The target is a C-type lectin domain of mouse macrophage mannose receptor 1: KTSMCFKLYAKGKHEKKTWFESRDFCKAIGGELASIKSKDEQQVIWRLITSSGSYHELFWLGLTYGSPSEGFTWSDGSPVSYENWAYGEPNNYQNVEYCGELKGDPGMSWNDINCEHLNNWICQ

The starting binder is a nanobody of 116 residues: EVQLVESGGGLVQPGRSLTLSCAASGFTSRIVVIGWYRQAPGKQRELVAAIIYGRTTYADSVKGRFTISRDNAKNSIYLQMNSLRPEDTALYYCAALLRGERELYWGQGTQVTVSS

Computed backbone of the complex, before any changes:
């Protein structure tokens, strides 16, 4: 039975992590980087953001670029079907690894960025 | 491949201390996560303490009582468990994640029983 249980990690500058470090952190605690597979799950995360006071923070999601044929996938291996990309995203022009982040705003939109960027993260 | 061997478990009275050891062998230079996990009867395995990309993380239930440490020369980690409680009774596992891999490697576990 699947639970929609998410945990936010909003950290100071020195404790933020790359996408890879964030994924491995979540695995270490028995979970995964968060996937948002429905509007209901998005709303659960939004409620956590508001209750924790993490407005306007950016968070790694489990979004990573798979292959040209797959596009973005969730780090748990499932395909991305529900999408909430910001207007014009994904749009990374550089030939680097791409990963997805969540904007902690009411729109809850996603943006793709370099996976080595240091960010907050969400485990599930 | 990495192999992990735990030792140091046993029966102890509440309030006492115990040190667990875990020796790692194999491709230890690729380890990015290494730590201690425990599983009590009827419960899911949970993180106790880990070193994740060089930084320590503790479960809330053990913070202030347990300390993880590492000896890179011996490829070993340790868990110092102070002020033990009956709730700490569990099978304790050492586990590691190698860079780029998706699954943790697990030891066989060492039993810790806290009982009067």
């Amino acid at each position: 039975k699947t639970s929609m249980c998410f945990k936010l990690y909003a950290k100071g500058k020195h404790e933020k992590k790359t996408w890879f470090e964030s994924r491995d952190f979540c695995k270490a605690i028995g979970g995964e980087l968060a996937s948002i597979k429905s509007k209901d799950e998005q709303q659960v995360i939004w409620r956590l953001i508001t209750s924790s006071g993490s407005y306007h923070e950016l968070f790694w999601l489990g979004l990573t670029y798979g292959s040209p044929s797959e596009g973005f996938t969730w780090s748990d291996g499932s395909p991305v079907s529900y999408e909430n990309w910001a207007y014009g995203e994904p749009n990374n022009y550089q030939n680097v690894e791409y990963c997805g982040e969540l904007k902690g705003d009411p729109g809850m939109s996603w943006n793709d960025i370099n996976c080595e960027h240091l960010n907050n993260w969400i485990c599930q | 491949e990495v192999q992990l061997v735990e030792s140091g478990g046993g029966l102890v009275q509440p309030g006492r201390s115990l040190t667990l050891s875990c020796a790692a062998s194999g491709f230890t230079s690729r380890i990015v996560v290494i730590g201690w996990y425990r599983q009590a009867p009827g419960k899911q395995r949970e993180l106790v303490a880990a070193i994740i990309y060089g930084r320590t993380t503790y479960a809330d239930s053990v913070k202030g009582r347990f300390t993880i440490s590492r000896d890179n020369a011996k490829n070993s980690i340790y868990l110092q468990m102070n002020s033990l409680r009956p709730e700490d009774t569990a099978l304790y596992y050492c586990a590691a994640l190698l860079r780029g891999e998706r699954e943790l490697y697990w030891g066989q576990g060492t039993q810790v029983t806290v009982s009067s």

Numbering runs sequentially along each chain, without an antibody numbering scheme. No experiment stands behind these structures or binding outcomes; all are predictions.

The site is a helical surface of the target, with acidic E15, E21 and D24, basic R23 and K27, polar H14, and nonpolar F20, F25, A28 and I29. From the binder's framework, Y37 rests on target A28 and hydrogen-bonds to its backbone, while L47 lies against target I29. The binder's CDR2 loop contributes I52, Y53 and R55, and its CDR3 loop adds L97.

Each variant makes one mutation in the parent sequence, meaning the best binder so far, and is compared with it.

## Variant 1: R102L

Binder R102, in CDR3, grazes target K27, S75 and G77. With R102L, predicted binding goes up, and this becomes the parent sequence. The leucine sits lightly against target R23 and K27. Both are positively charged, so removing the arginine probably relieves repulsion.

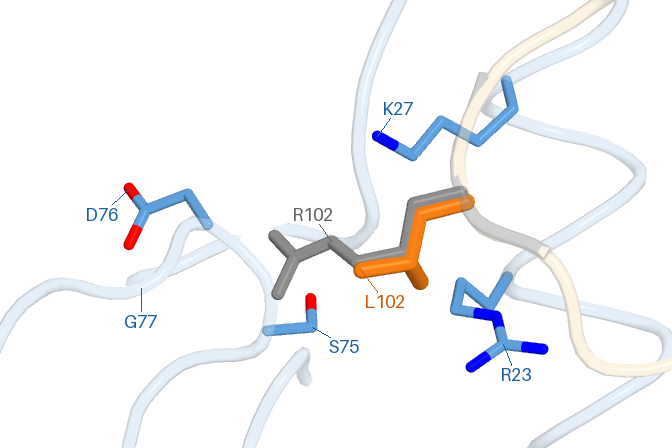
R102L is shown with the old side chain in gray, the new one in orange, and target R23, K27, S75, D76 and G77 in blue. Only one of the repeated predictions is pictured each time, with dashes for its possible hydrogen bonds; some don't hold up in repeat predictions, and the text doesn't count them.

## Variant 2: E101Q

Next door, binder E101 makes glancing contact with target R23 and D24. The computed verdict on E101Q is that it destabilizes binding, so E101 stays. Glutamine, similar in size but uncharged, brushes only D24. An attraction between the glutamate and R23 may be what is lost.

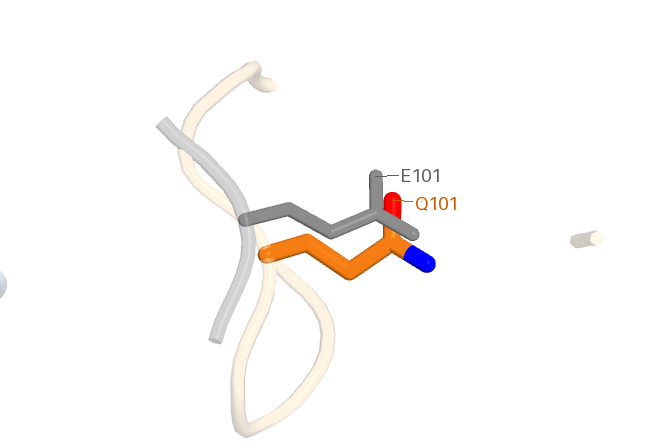
E101Q is shown with no target residue near enough to draw.

## Variant 3: L104V

Binder L104, in CDR3, has no consistent contact with the target. Predicted affinity after L104V is greatly reduced, and leucine is kept. The variant cannot be placed reliably on the target. The contacts do not explain so large an effect, though a shorter side chain that branches near the backbone might alter the loop.

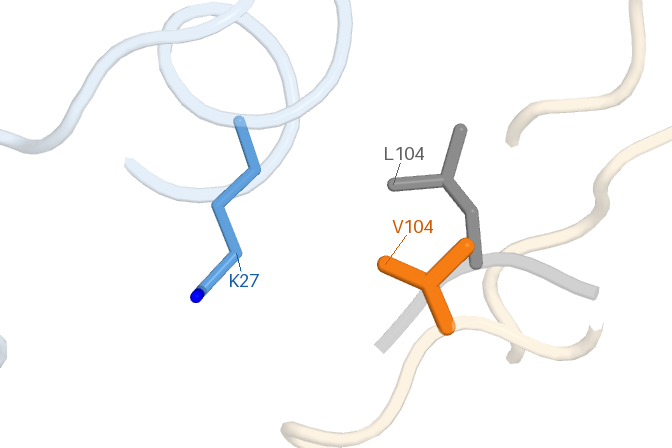
L104V is shown beside target K27.

## Variant 4: Y53M

In CDR2, binder Y53 lies against target E21 and D24 and hydrogen-bonds to D24. Under Y53M, the interaction is expected to be strongly disfavored, and the parent sequence stands. No dependable binding arrangement emerges. Methionine lacks both the flat ring and the hydroxyl, and either loss could matter.

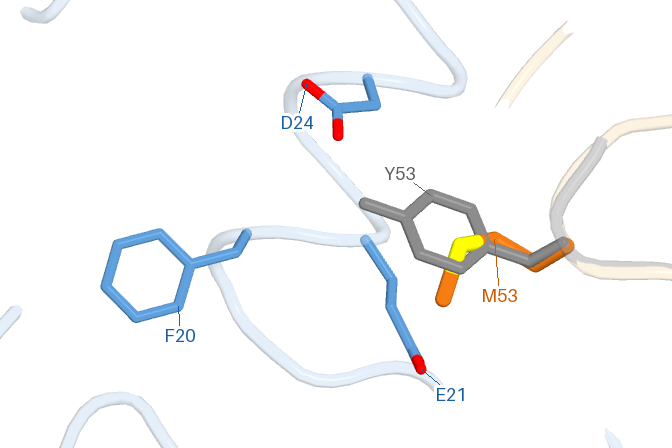
Y53M is laid onto the parent's pose, with target F20, E21 and D24.

## Variant 5: L97Y

Binder L97, in CDR3, rests against target D24. L97Y sends predicted binding sharply down and is set aside. The variant's position on the target is uncertain. Tyrosine may be too long and rigid for a space that leucine fits.

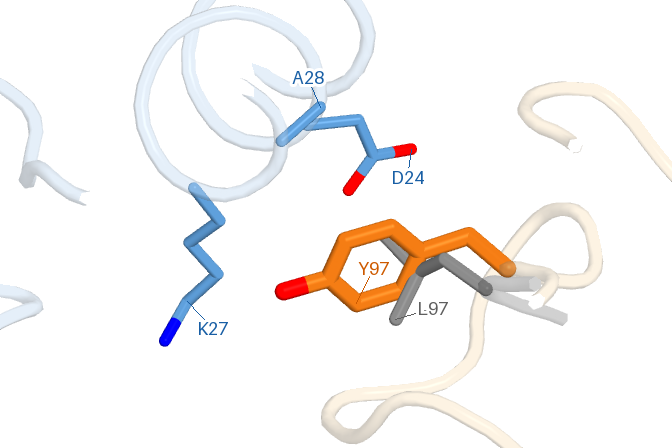
L97Y is shown with target D24, K27 and A28.

## Variant 6: Y53K

Y53K puts lysine in place of the binder tyrosine that contacts target E21 and D24. The mutation is modelled as strongly destabilizing for binding and is dropped. A positive charge looks reasonable beside two acids, yet no convincing complex results. Charge on a flexible chain apparently cannot replace the tyrosine's packing and hydrogen bond.

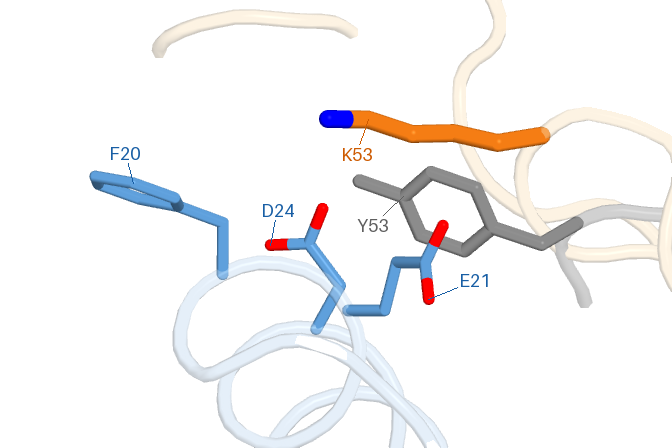
Y53K is shown with target F20, E21 and D24.

## Variant 7: L97G

L97G removes the binder side chain that leans on target D24. Computed affinity is much reduced, so L97 remains. The binder finds no well-defined placement, and glycine probably leaves a gap or loosens CDR3. Together with L97Y, this suggests that the position needs something near leucine's size and shape.

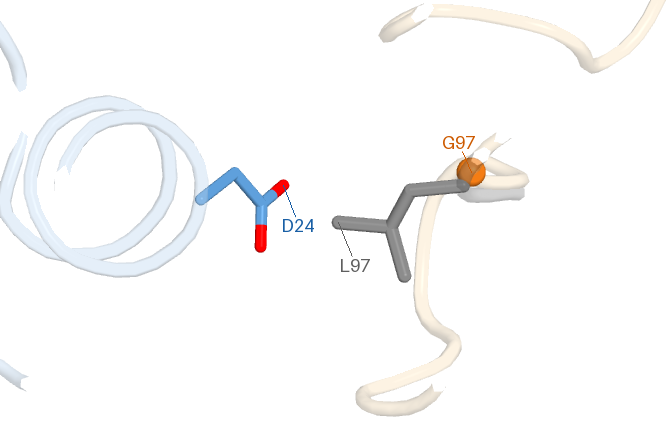
L97G is laid onto the parent's pose, beside target D24.

## Variant 8: T57E

Binder T57, in CDR2, only just reaches target F25. With T57E, the interaction is predicted to be favored, and the mutation joins R102L in the parent sequence. E57 now packs against F25. Its longer chain plausibly supplies the reach, a reminder that charged residues also have carbon atoms to pack with.

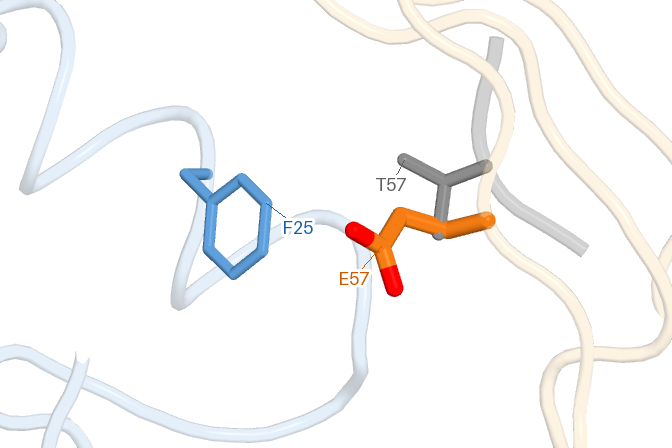
T57E is shown beside target F25.

## Variant 9: V33D

Binder V33, in CDR1, sits against target A28. Modelled binding falls steeply with V33D, and valine stays. No reliable complex is predicted. Burying aspartate against alanine's methyl group would strip water from a charge without offering it a partner, which is the likely cost.

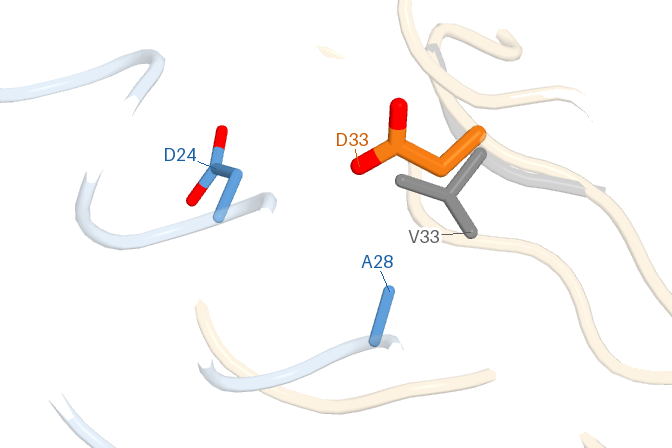
V33D is laid onto the parent's pose, with target D24 and A28.

## Variant 10: T56P

Binder T56, in CDR2, makes no lasting target contact. The predicted verdict on T56P is neutral for binding, and the parent sequence is retained. Proline makes no lasting contact either, but neighboring binder R55 loses its hydrogen bond to the backbone of target H14. That bond therefore seems to contribute little.

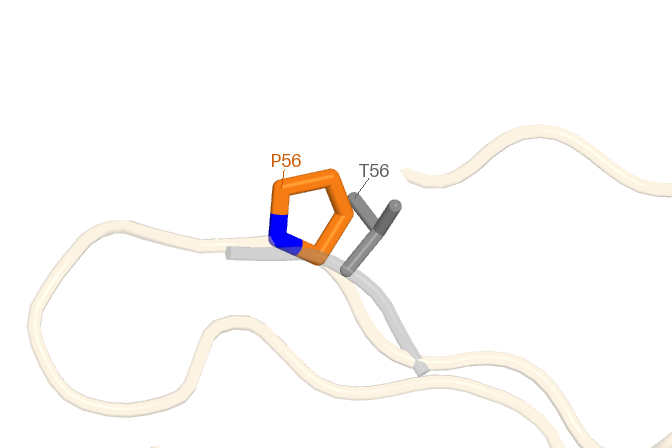
T56P is shown with no target residue close enough to include.

## Variant 11: L104F

L104F puts an aromatic ring where the binder's CDR3 leucine has no regular target partner. Predicted affinity improves, and the mutation is carried forward with R102L and T57E. F104 packs against target K27 and A28. The larger side chain probably spans a gap, reaching the alanine and the hydrocarbon stem of the lysine.

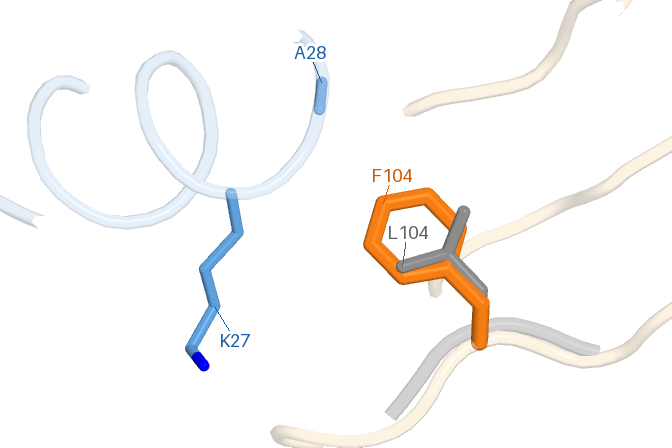
L104F is shown with target K27 and A28.

## Variant 12: I52F

Binder I52, in CDR2, nestles against target F25 and A28. Under I52F, the computed interaction is heavily disfavored, so isoleucine is kept. The variant has no trustworthy docked position. Both side chains are hydrophobic, so shape is the likely problem: a ring may crowd a space that is already filled.

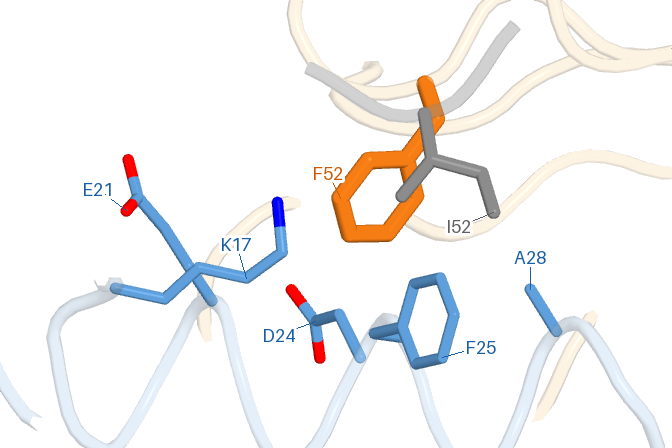
I52F is shown among target K17, E21, D24, F25 and A28.

## Variant 13: F104Y

F104Y adds a hydroxyl to the binder ring that lies on target K27 and A28. Predicted binding drops far below that of the parent sequence, which keeps F104. The tyrosine merely skims target D24, K27 and A28. Its hydroxyl may need room or water, drawing the ring out of close contact.

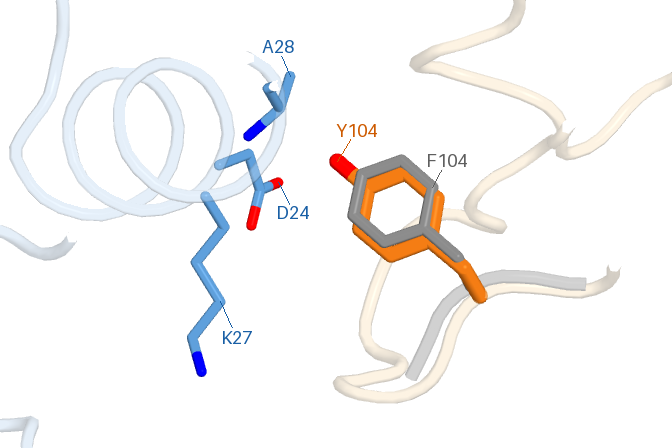
F104Y is shown with target D24, K27 and A28.

## Variant 14: R55S

In the current parent sequence, R55 of CDR2 hydrogen-bonds to the backbone of target H14 and forms a salt bridge with target E15. R55S is computed to be neutral for binding and is not adopted. Serine keeps neither contact. Such polar pairings may gain little over the interactions each partner can make with water.

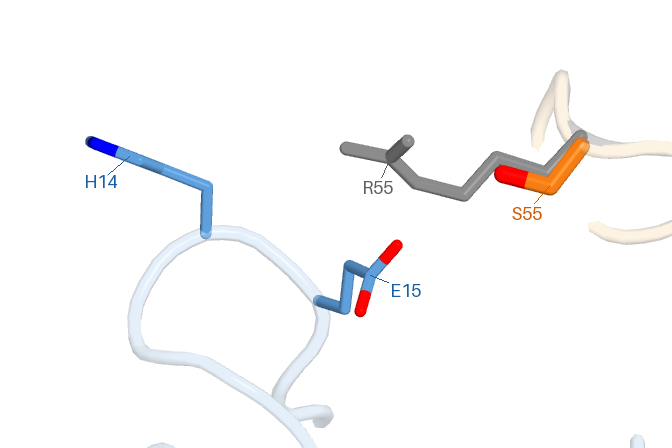
R55S is shown with target H14 and E15.

## Variant 15: F104V

F104V exchanges the binder ring contacting target K27 and A28 for a small branched side chain. Expected affinity is sharply reduced, and F104 stays. As with L104V, the binding geometry is unresolved. Valine is nonpolar but probably too short to reach this patch, and it may also suit the loop poorly.

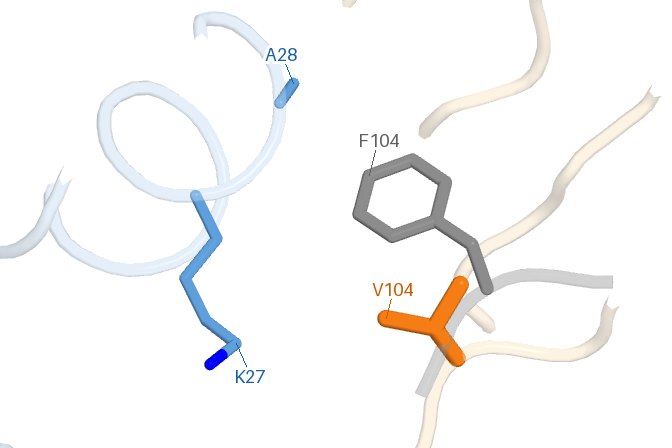
F104V is shown with target K27 and A28.

## Variant 16: Y53T

Y53T replaces the binder tyrosine on target E21 and D24 with a smaller hydroxyl-bearing residue. The interaction is predicted to be strongly disfavored, leaving the parent sequence as it is. No clear bound arrangement appears. Threonine's hydroxyl sits close to the backbone, presumably too far from D24, and there is no ring to pack.

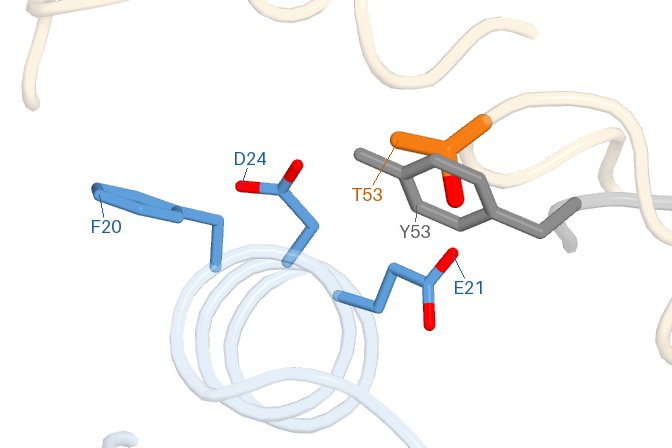
Y53T is shown with target F20, E21 and D24.

## Variant 17: R30S

Binder R30, in CDR1, has no persistent contact with the target. Modelled binding is about flat with R30S, and the mutation is not carried forward. Serine is similarly unengaged, which suggests that this side chain lies outside the working interface.

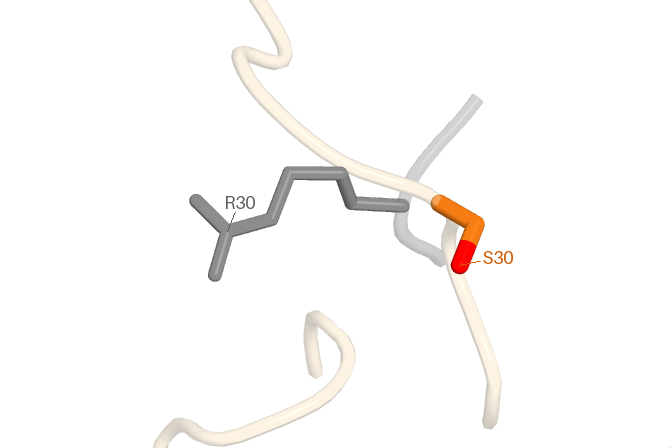
R30S is shown with no target residue within drawing range.

## Variant 18: V32F

Binder V32, also in CDR1, lightly touches target D24. The computed verdict on V32F is strongly destabilizing for binding, so valine remains. Despite its size, phenylalanine makes no sustained target contact. Losing so faint a touch hardly explains the result; the ring may instead disturb the binder's own loop packing.

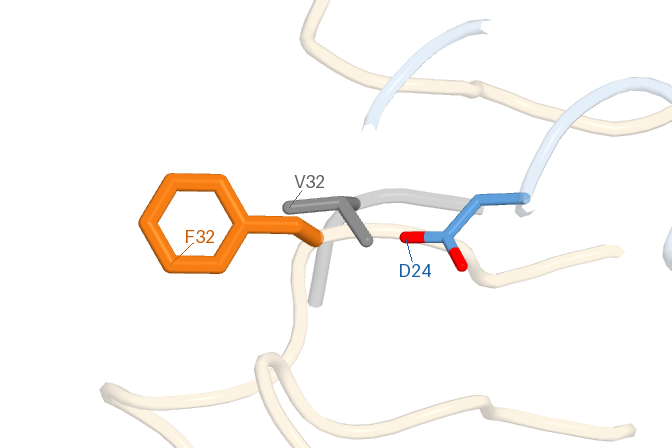
V32F is shown beside target D24.

## Variant 19: Y53A

Y53A trims the binder tyrosine that meets target E21 and D24 down to a methyl group. Predicted affinity is greatly reduced, and Y53 is retained. The complex cannot be modelled with confidence. As with methionine, lysine and threonine, the likely cause is loss of the ring and its well-placed hydroxyl, though no variant separates the two.

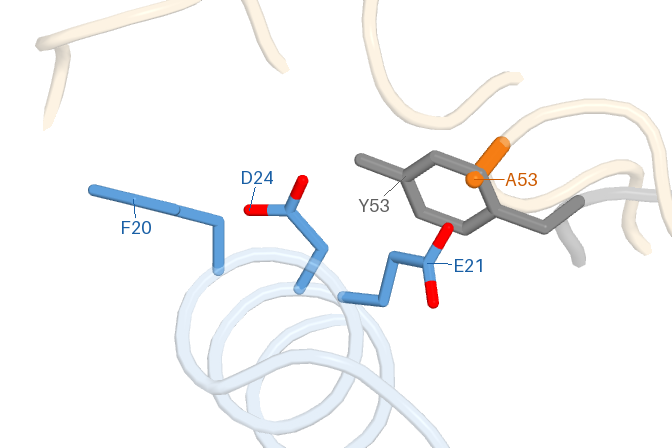
Y53A is shown with target F20, E21 and D24.

## The final design and what the target wants

The best design of the series carries R102L, T57E and L104F: EVQLVESGGGLVQPGRSLTLSCAASGFTSRIVVIGWYRQAPGKQRELVAAIIYGRTEYADSVKGRFTISRDNAKNSIYLQMNSLRPEDTALYYCAALLRGELEFYWGQGTQVTVSS

Its predicted binding is far better than that of the starting binder, and its interface is modelled with moderate confidence. In this complex, binder L102 packs against target R23.

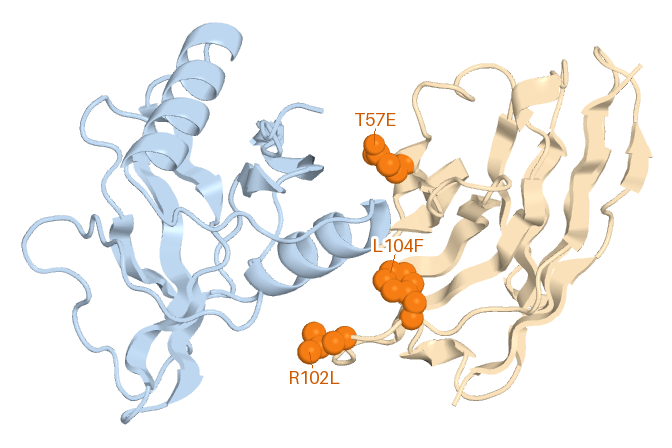
The whole final complex is shown with the target in pale blue, the binder in pale orange, and the side chains changed by T57E, R102L and L104F as orange spheres.

The predictions favor a binder that fits closely over target F25, A28 and I29. Binder V33, Y37, L47 and I52 cover this patch with largely nonpolar side chains, although Y37 and L47 are never varied. Beside it, target E21 and D24 are best met by tyrosine at binder position 53, with a medium-sized leucine at 97 also resting on D24.

Around that center, the predictions favor phenylalanine at binder position 104 against target K27 and A28, glutamate at 57 to reach target F25, leucine at 102 beside target R23, and a retained glutamate at 101. Binder positions 30, 55 and 56 each tolerate the one mutation tried.

The changes to avoid in the binder, as modelled, are a positive charge at 102, an acid at 33, bulky rings at 32, 52 or 97, glycine at 97, valine or tyrosine at 104, and loss of the tyrosine at 53.